# Nanobody variants against a Lactococcus Imm59 family immunity protein

The target is an Imm59 family immunity protein from Lactococcus sp.

Target sequence: MKIKELREYVEDNNPYNELFSILSSSSLTSDQLRLDYKNNQYSVYMTSEKATAEGVQYFDEEPQAVDNFRVRWEAGLRAVKRRQV

Starting nanobody binder, numbered sequentially along the chain: QVQLVESGGGLVQAGGSLRLSCAASGRTFSDYSFGWFRQAPGKEREFVAAISRSEDYTYYADSVKGRFTISRDNAKNTVYLQMNSLKPEDTAVYYCAAREKKFFSEIPEKYAYWGQGTQVTVSS

Structure prediction before any mutation:
Amino acid sequence: MKIKELREYVEDNNPYNELFSILSSSSLTSDQLRLDYKNNQYSVYMTSEKATAEGVQYFDEEPQAVDNFRVRWEAGLRAVKRRQV
Amino acid sequence: QVQLVESGGGLVQAGGSLRLSCAASGRTFSDYSFGWFRQAPGKEREFVAAISRSEDYTYYADSVKGRFTISRDNAKNTVYLQMNSLKPEDTAVYYCAAREKKFFSEIPEKYAYWGQGTQVTVSS
């Protein structure tokens, strides 16, 4: 899965309108899953309620970063669904 | 256009197994990703499982993960849903759906083609 494909996949699998950013110039927002690229590294992380980066994981290669984001996105969908009554 | 036909539904005791098949018509099978959805009486249609066009990616609803397995056989133009450890709450009409995209969606409205459904009834 490439970055463009990941973006399309997330857009097509966002039934709860969760916030995300994939290689975007957007400012950090609360409770947002992000994939960024800076200083020759990919980073994947969730922002806090205060819109701060927490638990950042770094990857040298795109496929590992993409797979990490996808797995975390899917886990987040399950967590949101479990909170639905 | 693609036509989808589900089969393999029936009555089974709790703890039992069934294998659903979704036969797709034509050579367009390899262009599609597929999903299985189900609808119990008085409930909205819900996502069950999906498989990508290349079969490298699968995704399952929490309620079926570990019990159900989606697969595809491009030579037979068929998608399968192996259902193990069946529970009464799995009772529903099961629908196969197809979209012309590399990756699936859990959102029913993202699928252009639907089968007629097959009934699965799990008795206690």

All structures and binding effects described here are computed predictions, and none has been measured.

## Tyr57Phe, Lys102Asn and Ile107Glu

With Tyr57Phe, Lys102Asn and Ile107Glu introduced into the starting binder, predicted affinity falls sharply. The variant has no reliable placement on the target. In CDR2, Tyr57 loses the hydroxyl that bonds to the backbone of target Met1. In CDR3, Asn102 cannot reproduce the salt bridge to target Glu5, and Glu107 puts a charge where isoleucine rests against target Pro15. Any of these could contribute.

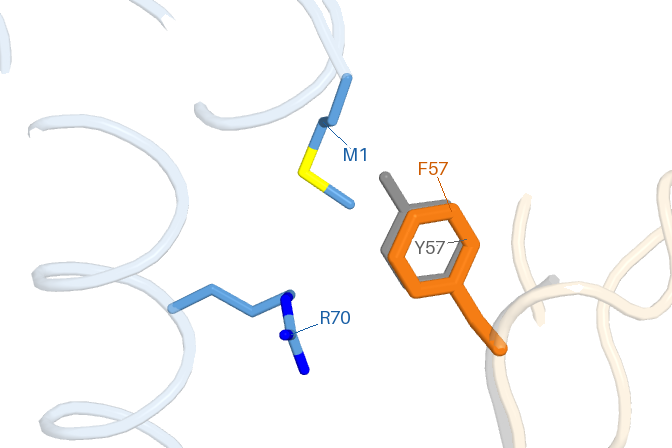
Tyr57Phe overlaid on the earlier pose near Met1 and Arg70, with the old side chain gray, the new one orange and target residues blue. In every panel, a dashed line is a polar contact in that particular model; the text goes by what most predictions agree on, which may be fewer bonds.

## Tyr59Asp, Arg99Lys and Lys102Met

In the Tyr59Asp, Arg99Lys and Lys102Met variant, predicted recognition of the target is much poorer. No dependable complex emerges. In CDR2, Asp59 replaces a ring lying against target Glu74 with a like charge. In CDR3, Met102 gives up the charge pairing with target Glu5, while Lys99 stays positive but may reach target Asp12 less well.

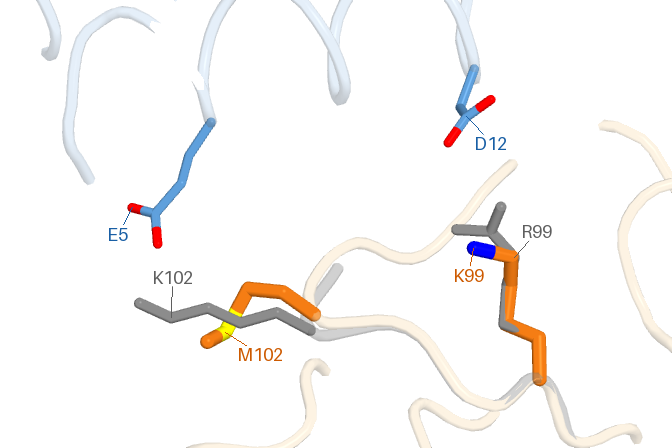
Lys102Met and Arg99Lys overlaid on the earlier pose, with target Glu5 and Asp12.

## Tyr57Asn and Tyr59Trp

The interaction between the target and the Tyr57Asn, Tyr59Trp variant is predicted to suffer greatly. The original CDR2 tyrosines lean on target helix residues Arg70 and Glu74, respectively. Asparagine may cover too little surface, or tryptophan may be too bulky, but the pose is too uncertain to tell.

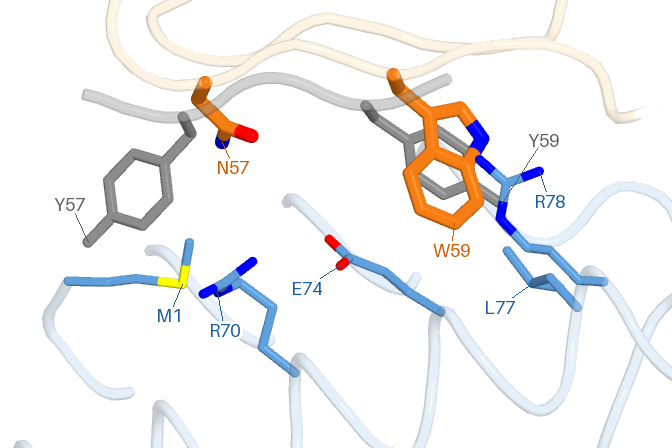
Tyr59Trp and Tyr57Asn with target Met1, Arg70, Glu74, Leu77 and Arg78.

## Tyr57Phe and Glu106Ser

Tyr57Phe with Glu106Ser is predicted to be about neutral for binding, relative to the running best. Phe57 loses the hydrogen bond to target Met1 but stays against target Arg70, suggesting that the ring matters more than the hydroxyl. Ser106 in CDR3 keeps the backbone hydrogen bond to target Asn13. The first variant's predicted loss therefore probably involves position 102 or 107. Neither replacement is carried forward.

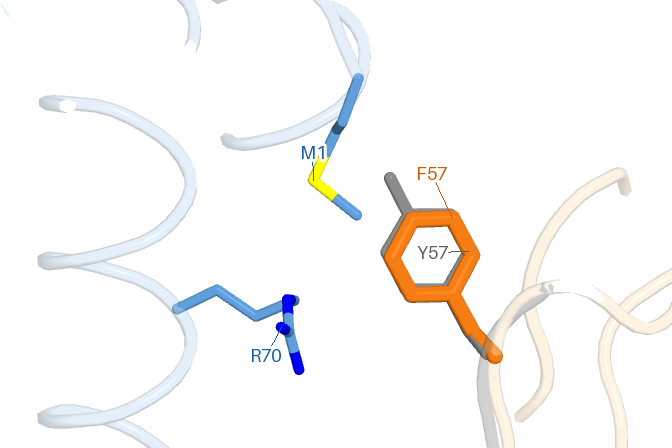
Tyr57Phe with target Met1 and Arg70.

## Phe103Pro and Phe104Tyr

With Phe103Pro and Phe104Tyr introduced, modelled affinity drops steeply, and the binder's position becomes uncertain. In the running best, Phe103 of CDR3 covers target Met1, Glu5 and Tyr9, and Phe104 also meets Tyr9. Proline removes a ring and constrains the backbone, whereas tyrosine only adds a hydroxyl. Proline is the likelier cause, though it is not tested alone.

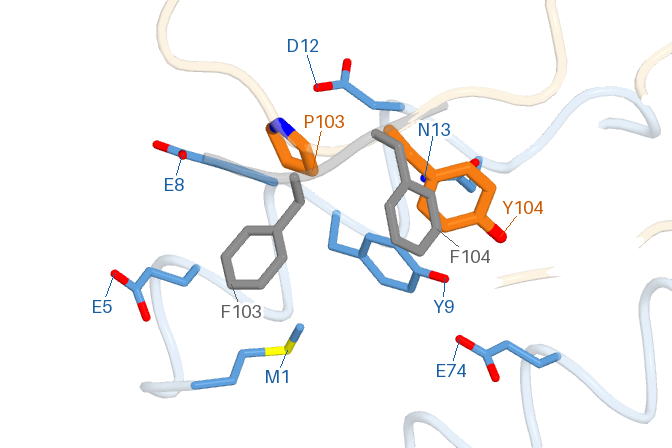
Phe103Pro and Phe104Tyr overlaid on the earlier pose, with target residues including Met1, Glu5, Tyr9 and Glu74.

## Lys102His, Phe104Ile and Ser105Arg

In the Lys102His, Phe104Ile and Ser105Arg variant, recognition is predicted to be far poorer. No trustworthy pose is available. Mostly neutral histidine is a weak partner for target Glu5, and isoleucine offers no ring to target Tyr9. Arginine may crowd the spot where Ser105 bonds to the backbone of target Asp12.

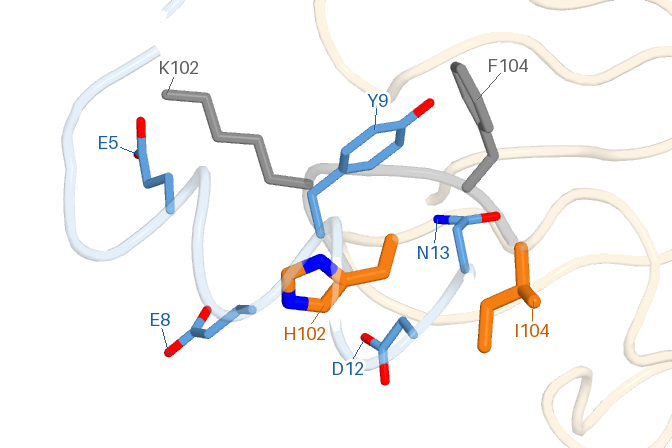
Lys102His and Phe104Ile overlaid on the earlier pose, with target Glu5, Glu8, Tyr9, Asp12 and Asn13.

## Phe103Ile, Phe104Trp and Lys110Ile

The modelled interaction between the target and the Phe103Ile, Phe104Trp, Lys110Ile variant suffers badly, with no clear binding arrangement. Both side chains facing target Tyr9 change shape, and CDR3 loses the Lys110 salt bridge to target Asp12. Hydrophobicity alone seems insufficient here, but shape and charge effects cannot be separated.

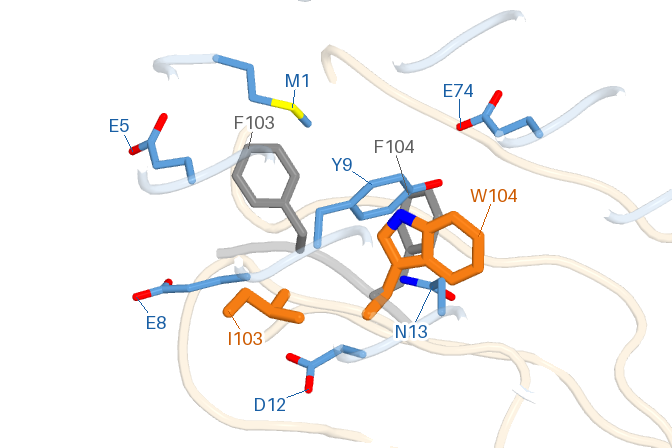
Phe104Trp and Phe103Ile overlaid on the earlier pose, with target residues including Met1, Glu5, Tyr9 and Asn13.

## Ser105Ala, Ile107Tyr and Ala112Glu

Relative to the running best, Ser105Ala, Ile107Tyr and Ala112Glu together are expected to be highly detrimental to binding. The variant cannot be placed with confidence. Alanine lacks a hydroxyl for the backbone of target Asp12, and tyrosine may be too large beside target Pro15. Ala112, also in CDR3, has no persistent target contact to lose.

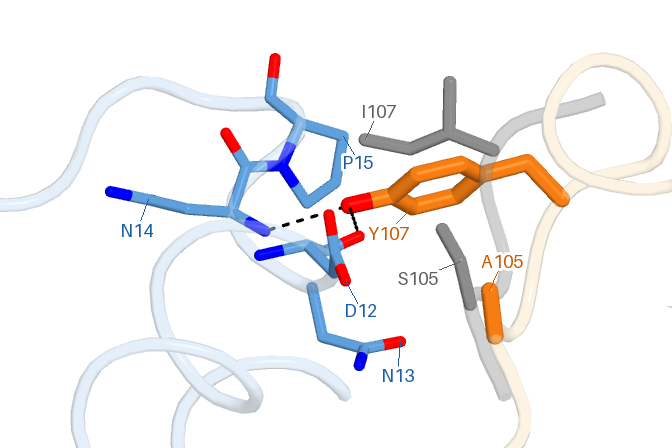
Ile107Tyr and Ser105Ala with target Asp12, Asn13, Asn14 and Pro15.

## Ser105Asn and Ile107Leu

With Ser105Asn and Ile107Leu introduced, computed affinity falls a long way, and the pose is unresolved. Both replacements look mild, but asparagine moves the hydrogen-bonding group that serves target Asp12, and leucine shifts the branch facing target Pro15. This suggests a tight geometric requirement at one or both positions.

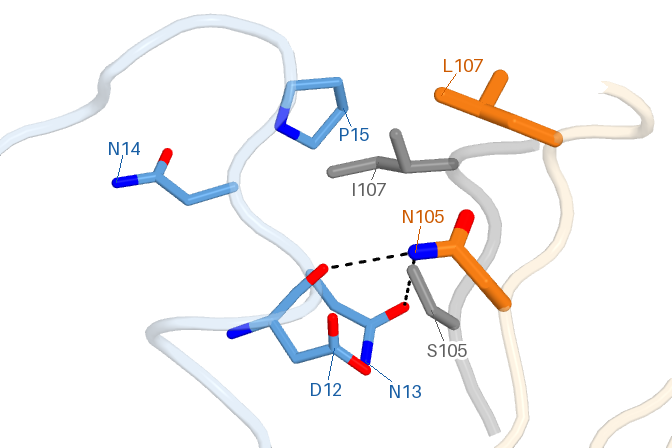
Ser105Asn and Ile107Leu with target Asp12, Asn13, Asn14 and Pro15.

## Phe104Val and Lys110Asn

In the Phe104Val and Lys110Asn variant, modelled recognition is much poorer, and no convincing complex forms. Valine is probably too short to replace the ring against target Tyr9, and asparagine cannot form a salt bridge with target Asp12. Either loss could be responsible.

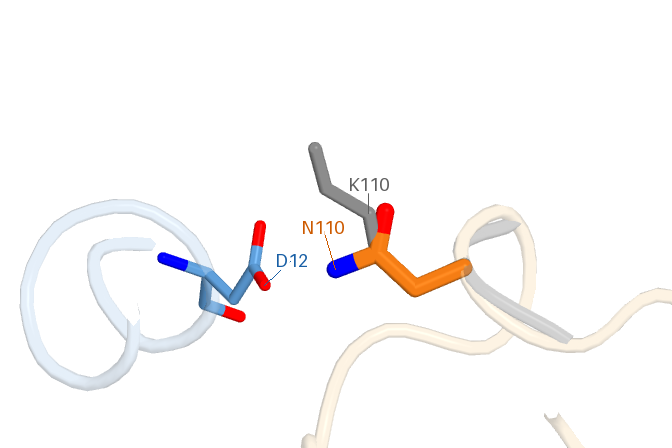
Lys110Asn overlaid on the earlier pose, with target Asp12.

## Asp31Thr and Tyr59Leu

The interaction between the target and the Asp31Thr, Tyr59Leu variant is predicted to benefit. Leu59 lies against target Glu74 as tyrosine does, so that contact needs no ring. Position 31 in CDR1 makes no lasting target contact before or after, and binder Lys102 loses its packing against target Glu5. The contacts do not explain the gain. This variant becomes the running best.

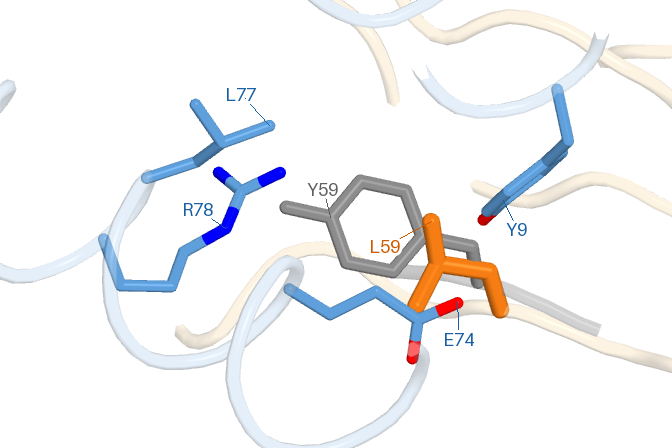
Tyr59Leu with target Tyr9, Glu74, Leu77 and Arg78.

## Leu59Tyr and Glu106Arg

Leu59Tyr with Glu106Arg is predicted to be detrimental to binding, relative to the running best. The variant nevertheless gains contacts. Tyr59 adds packing and a hydrogen bond with target Arg78, the backbone of binder Tyr60 bonds to the same arginine, and binder Lys102 again lies against target Glu5. Arg106 adds a hydrogen bond to target Asn13 and touches target Leu77.

However, Glu106 forms a salt bridge with target Arg78 in the running best, and arginine substitutes a like charge. Repulsion may outweigh the additions, although the two replacements are not separated.

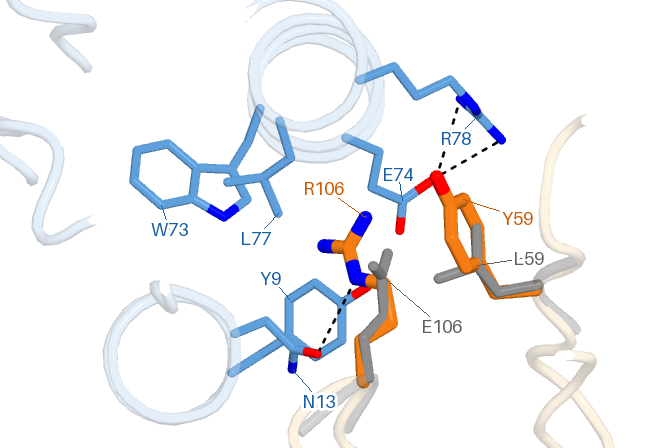
Glu106Arg and Leu59Tyr with target Tyr9, Asn13, Trp73, Glu74, Leu77 and Arg78.

## Tyr57Trp and Ser105Thr

With Tyr57Trp and Ser105Thr introduced, predicted affinity declines heavily, leaving no well-defined pose. Tryptophan enlarges the ring beside target Met1 and Arg70. Threonine keeps a hydroxyl for the backbone of target Asp12 but adds a methyl group. Crowding at either site is plausible.

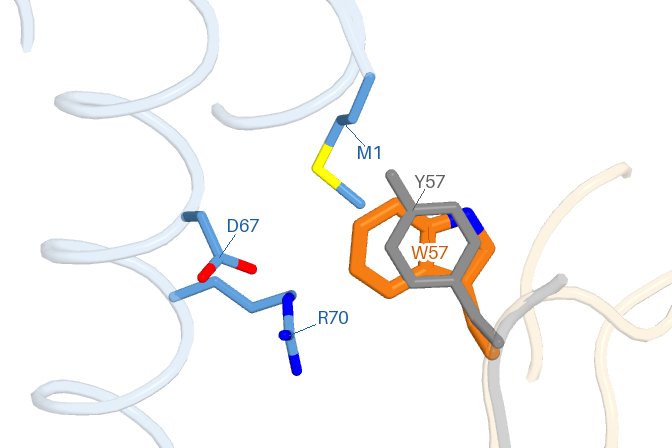
Tyr57Trp with target Met1, Asp67 and Arg70.

## Lys101Asn and Phe103Lys

In the Lys101Asn and Phe103Lys variant, recognition is expected to be far poorer, and the placement is unreliable. Asn101 in CDR3 gives up a salt bridge to target Glu8. Lys103 might in principle pair with target Glu5, but a flexible, charged chain is probably a poor substitute for the ring covering target Met1 and Tyr9.

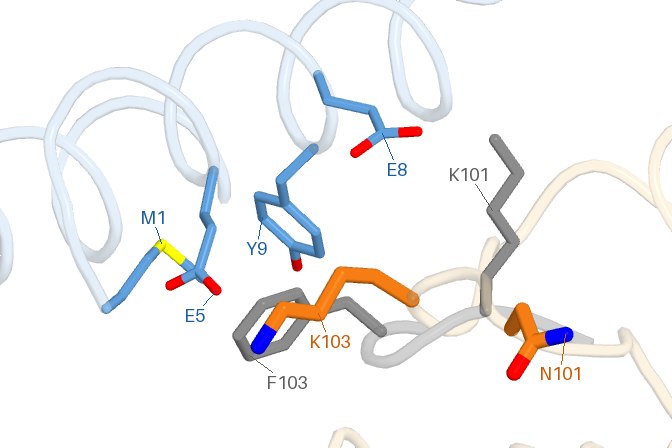
Phe103Lys and Lys101Asn overlaid on the earlier pose, with target Met1, Glu5, Glu8 and Tyr9.

## Phe104Asp, Ser105Met and Glu106Thr

The interaction between the target and the Phe104Asp, Ser105Met, Glu106Thr variant is computed to suffer severely. No credible pose remains. Asp104 trades the ring on target Tyr9 for a negative charge near an acidic surface, Met105 lacks the hydroxyl for target Asp12, and Thr106 forfeits the salt bridge to target Arg78. Together they may unsettle the stretch whose backbone holds target Asn13.

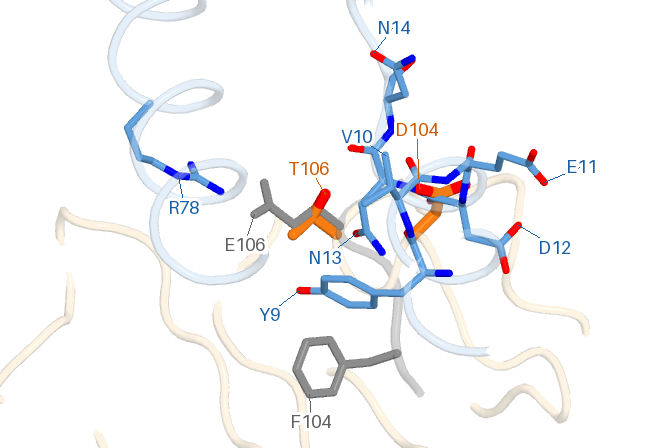
Phe104Asp and Glu106Thr overlaid on the earlier pose, with target residues including Tyr9, Asp12, Asn13 and Arg78.

## Phe104Gly and Glu106Asn

Relative to the running best, Phe104Gly with Glu106Asn is predicted to be very detrimental to binding. The binder finds no settled orientation. Glycine removes the side chain facing target Tyr9 and may loosen the loop, while asparagine drops the charge pairing with target Arg78. The earlier tolerance of Ser106 makes glycine the stronger suspect.

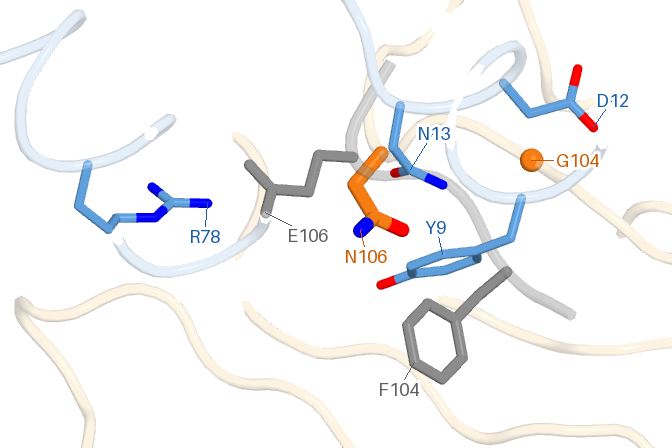
Phe104Gly and Glu106Asn overlaid on the earlier pose, with target Tyr9, Asp12, Asn13 and Arg78.

## Leu59Tyr, Phe104Tyr and Glu106Ile

With Leu59Tyr, Phe104Tyr and Glu106Ile introduced, predicted affinity rises substantially. Tyr104 keeps the contact with target Tyr9 and the backbone bond to target Asn13, and adds a hydrogen bond to target Glu74. Tyr59 bonds to the backbone of that glutamate and lies against both it and target Arg78. Ile106 gives up the Arg78 salt bridge, keeps its backbone bond to Asn13, and joins binder Ile107 against target Pro15.

Added hydrogen bonding and nonpolar contact plausibly explain the gain, but no single replacement can be credited. The result also supports proline as the problem in the earlier Phe103Pro, Phe104Tyr variant. All three replacements enter the running best.

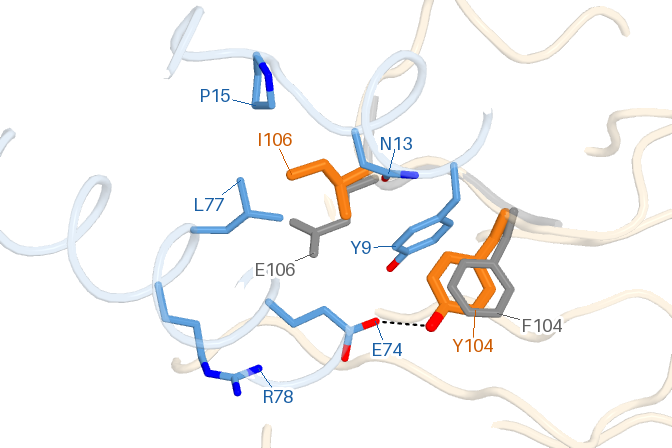
Phe104Tyr and Glu106Ile with target Tyr9, Asn13, Pro15, Glu74, Leu77 and Arg78.

## Lys102Arg, Phe103Trp and Tyr104Trp

In the Lys102Arg, Phe103Trp and Tyr104Trp variant, predicted recognition is much poorer. Arg102 preserves the packing and salt bridge with target Glu5. Trp103 still meets target Met1 and Tyr9 but exchanges Glu5 for Arg70. Trp104 keeps its contacts with target Tyr9 and Asn13 and adds packing against Asn13, yet loses the hydrogen bond to target Glu74. That loss and the bulkier rings are plausible causes, and the running best stands.

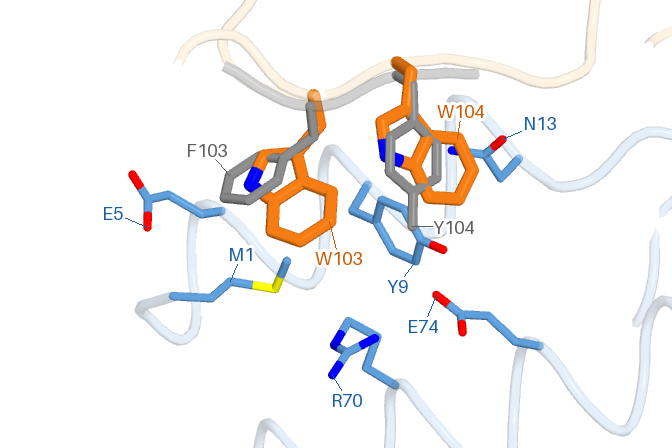
Phe103Trp and Tyr104Trp with target Met1, Glu5, Tyr9, Asn13, Arg70 and Glu74.

## The final design and the target's preferences

The best design overall carries Asp31Thr, Phe104Tyr and Glu106Ile, with position 59 back to tyrosine. It is predicted to bind far better than the starting binder, with moderate confidence in the modelled interface.

Final sequence: QVQLVESGGGLVQAGGSLRLSCAASGRTFSTYSFGWFRQAPGKEREFVAAISRSEDYTYYADSVKGRFTISRDNAKNTVYLQMNSLKPEDTAVYYCAAREKKFYSIIPEKYAYWGQGTQVTVSS

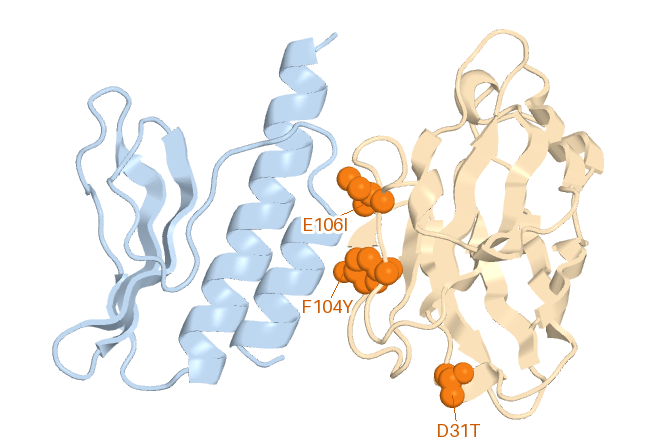
The final complex, with the target pale blue, the binder pale orange and side chains differing from the start as orange spheres.

The predictions favor a CDR3 with Phe103 over target Met1, Glu5 and Tyr9, and Tyr104 linking target Tyr9, Asn13 and Glu74. They favor a small hydroxyl-bearing serine at 105 for the Asp12 backbone, and isoleucines at 106 and 107 against Pro15. In CDR2, position 57 accepts tyrosine or phenylalanine against target Arg70, and position 59 accepts tyrosine or leucine against target Glu74, with tyrosine in the best combination.

Charges should complement the target: binder Lys102 pairs with Glu5, and Arg99 and Lys110 with Asp12. Framework Asp62, never varied, pairs with target Arg78 and Arg82. Framework Lys65 places a like charge near Arg78, and replacing it remains untested.

The predictions disfavor removing the rings at 103 and 104, tryptophan at 57, 59, 103 or 104, neutralizing Lys102 or Lys110, arginine at 106, and even modest changes at 105 and 107. Every variant combines replacements, so these cautions are inferences from combinations.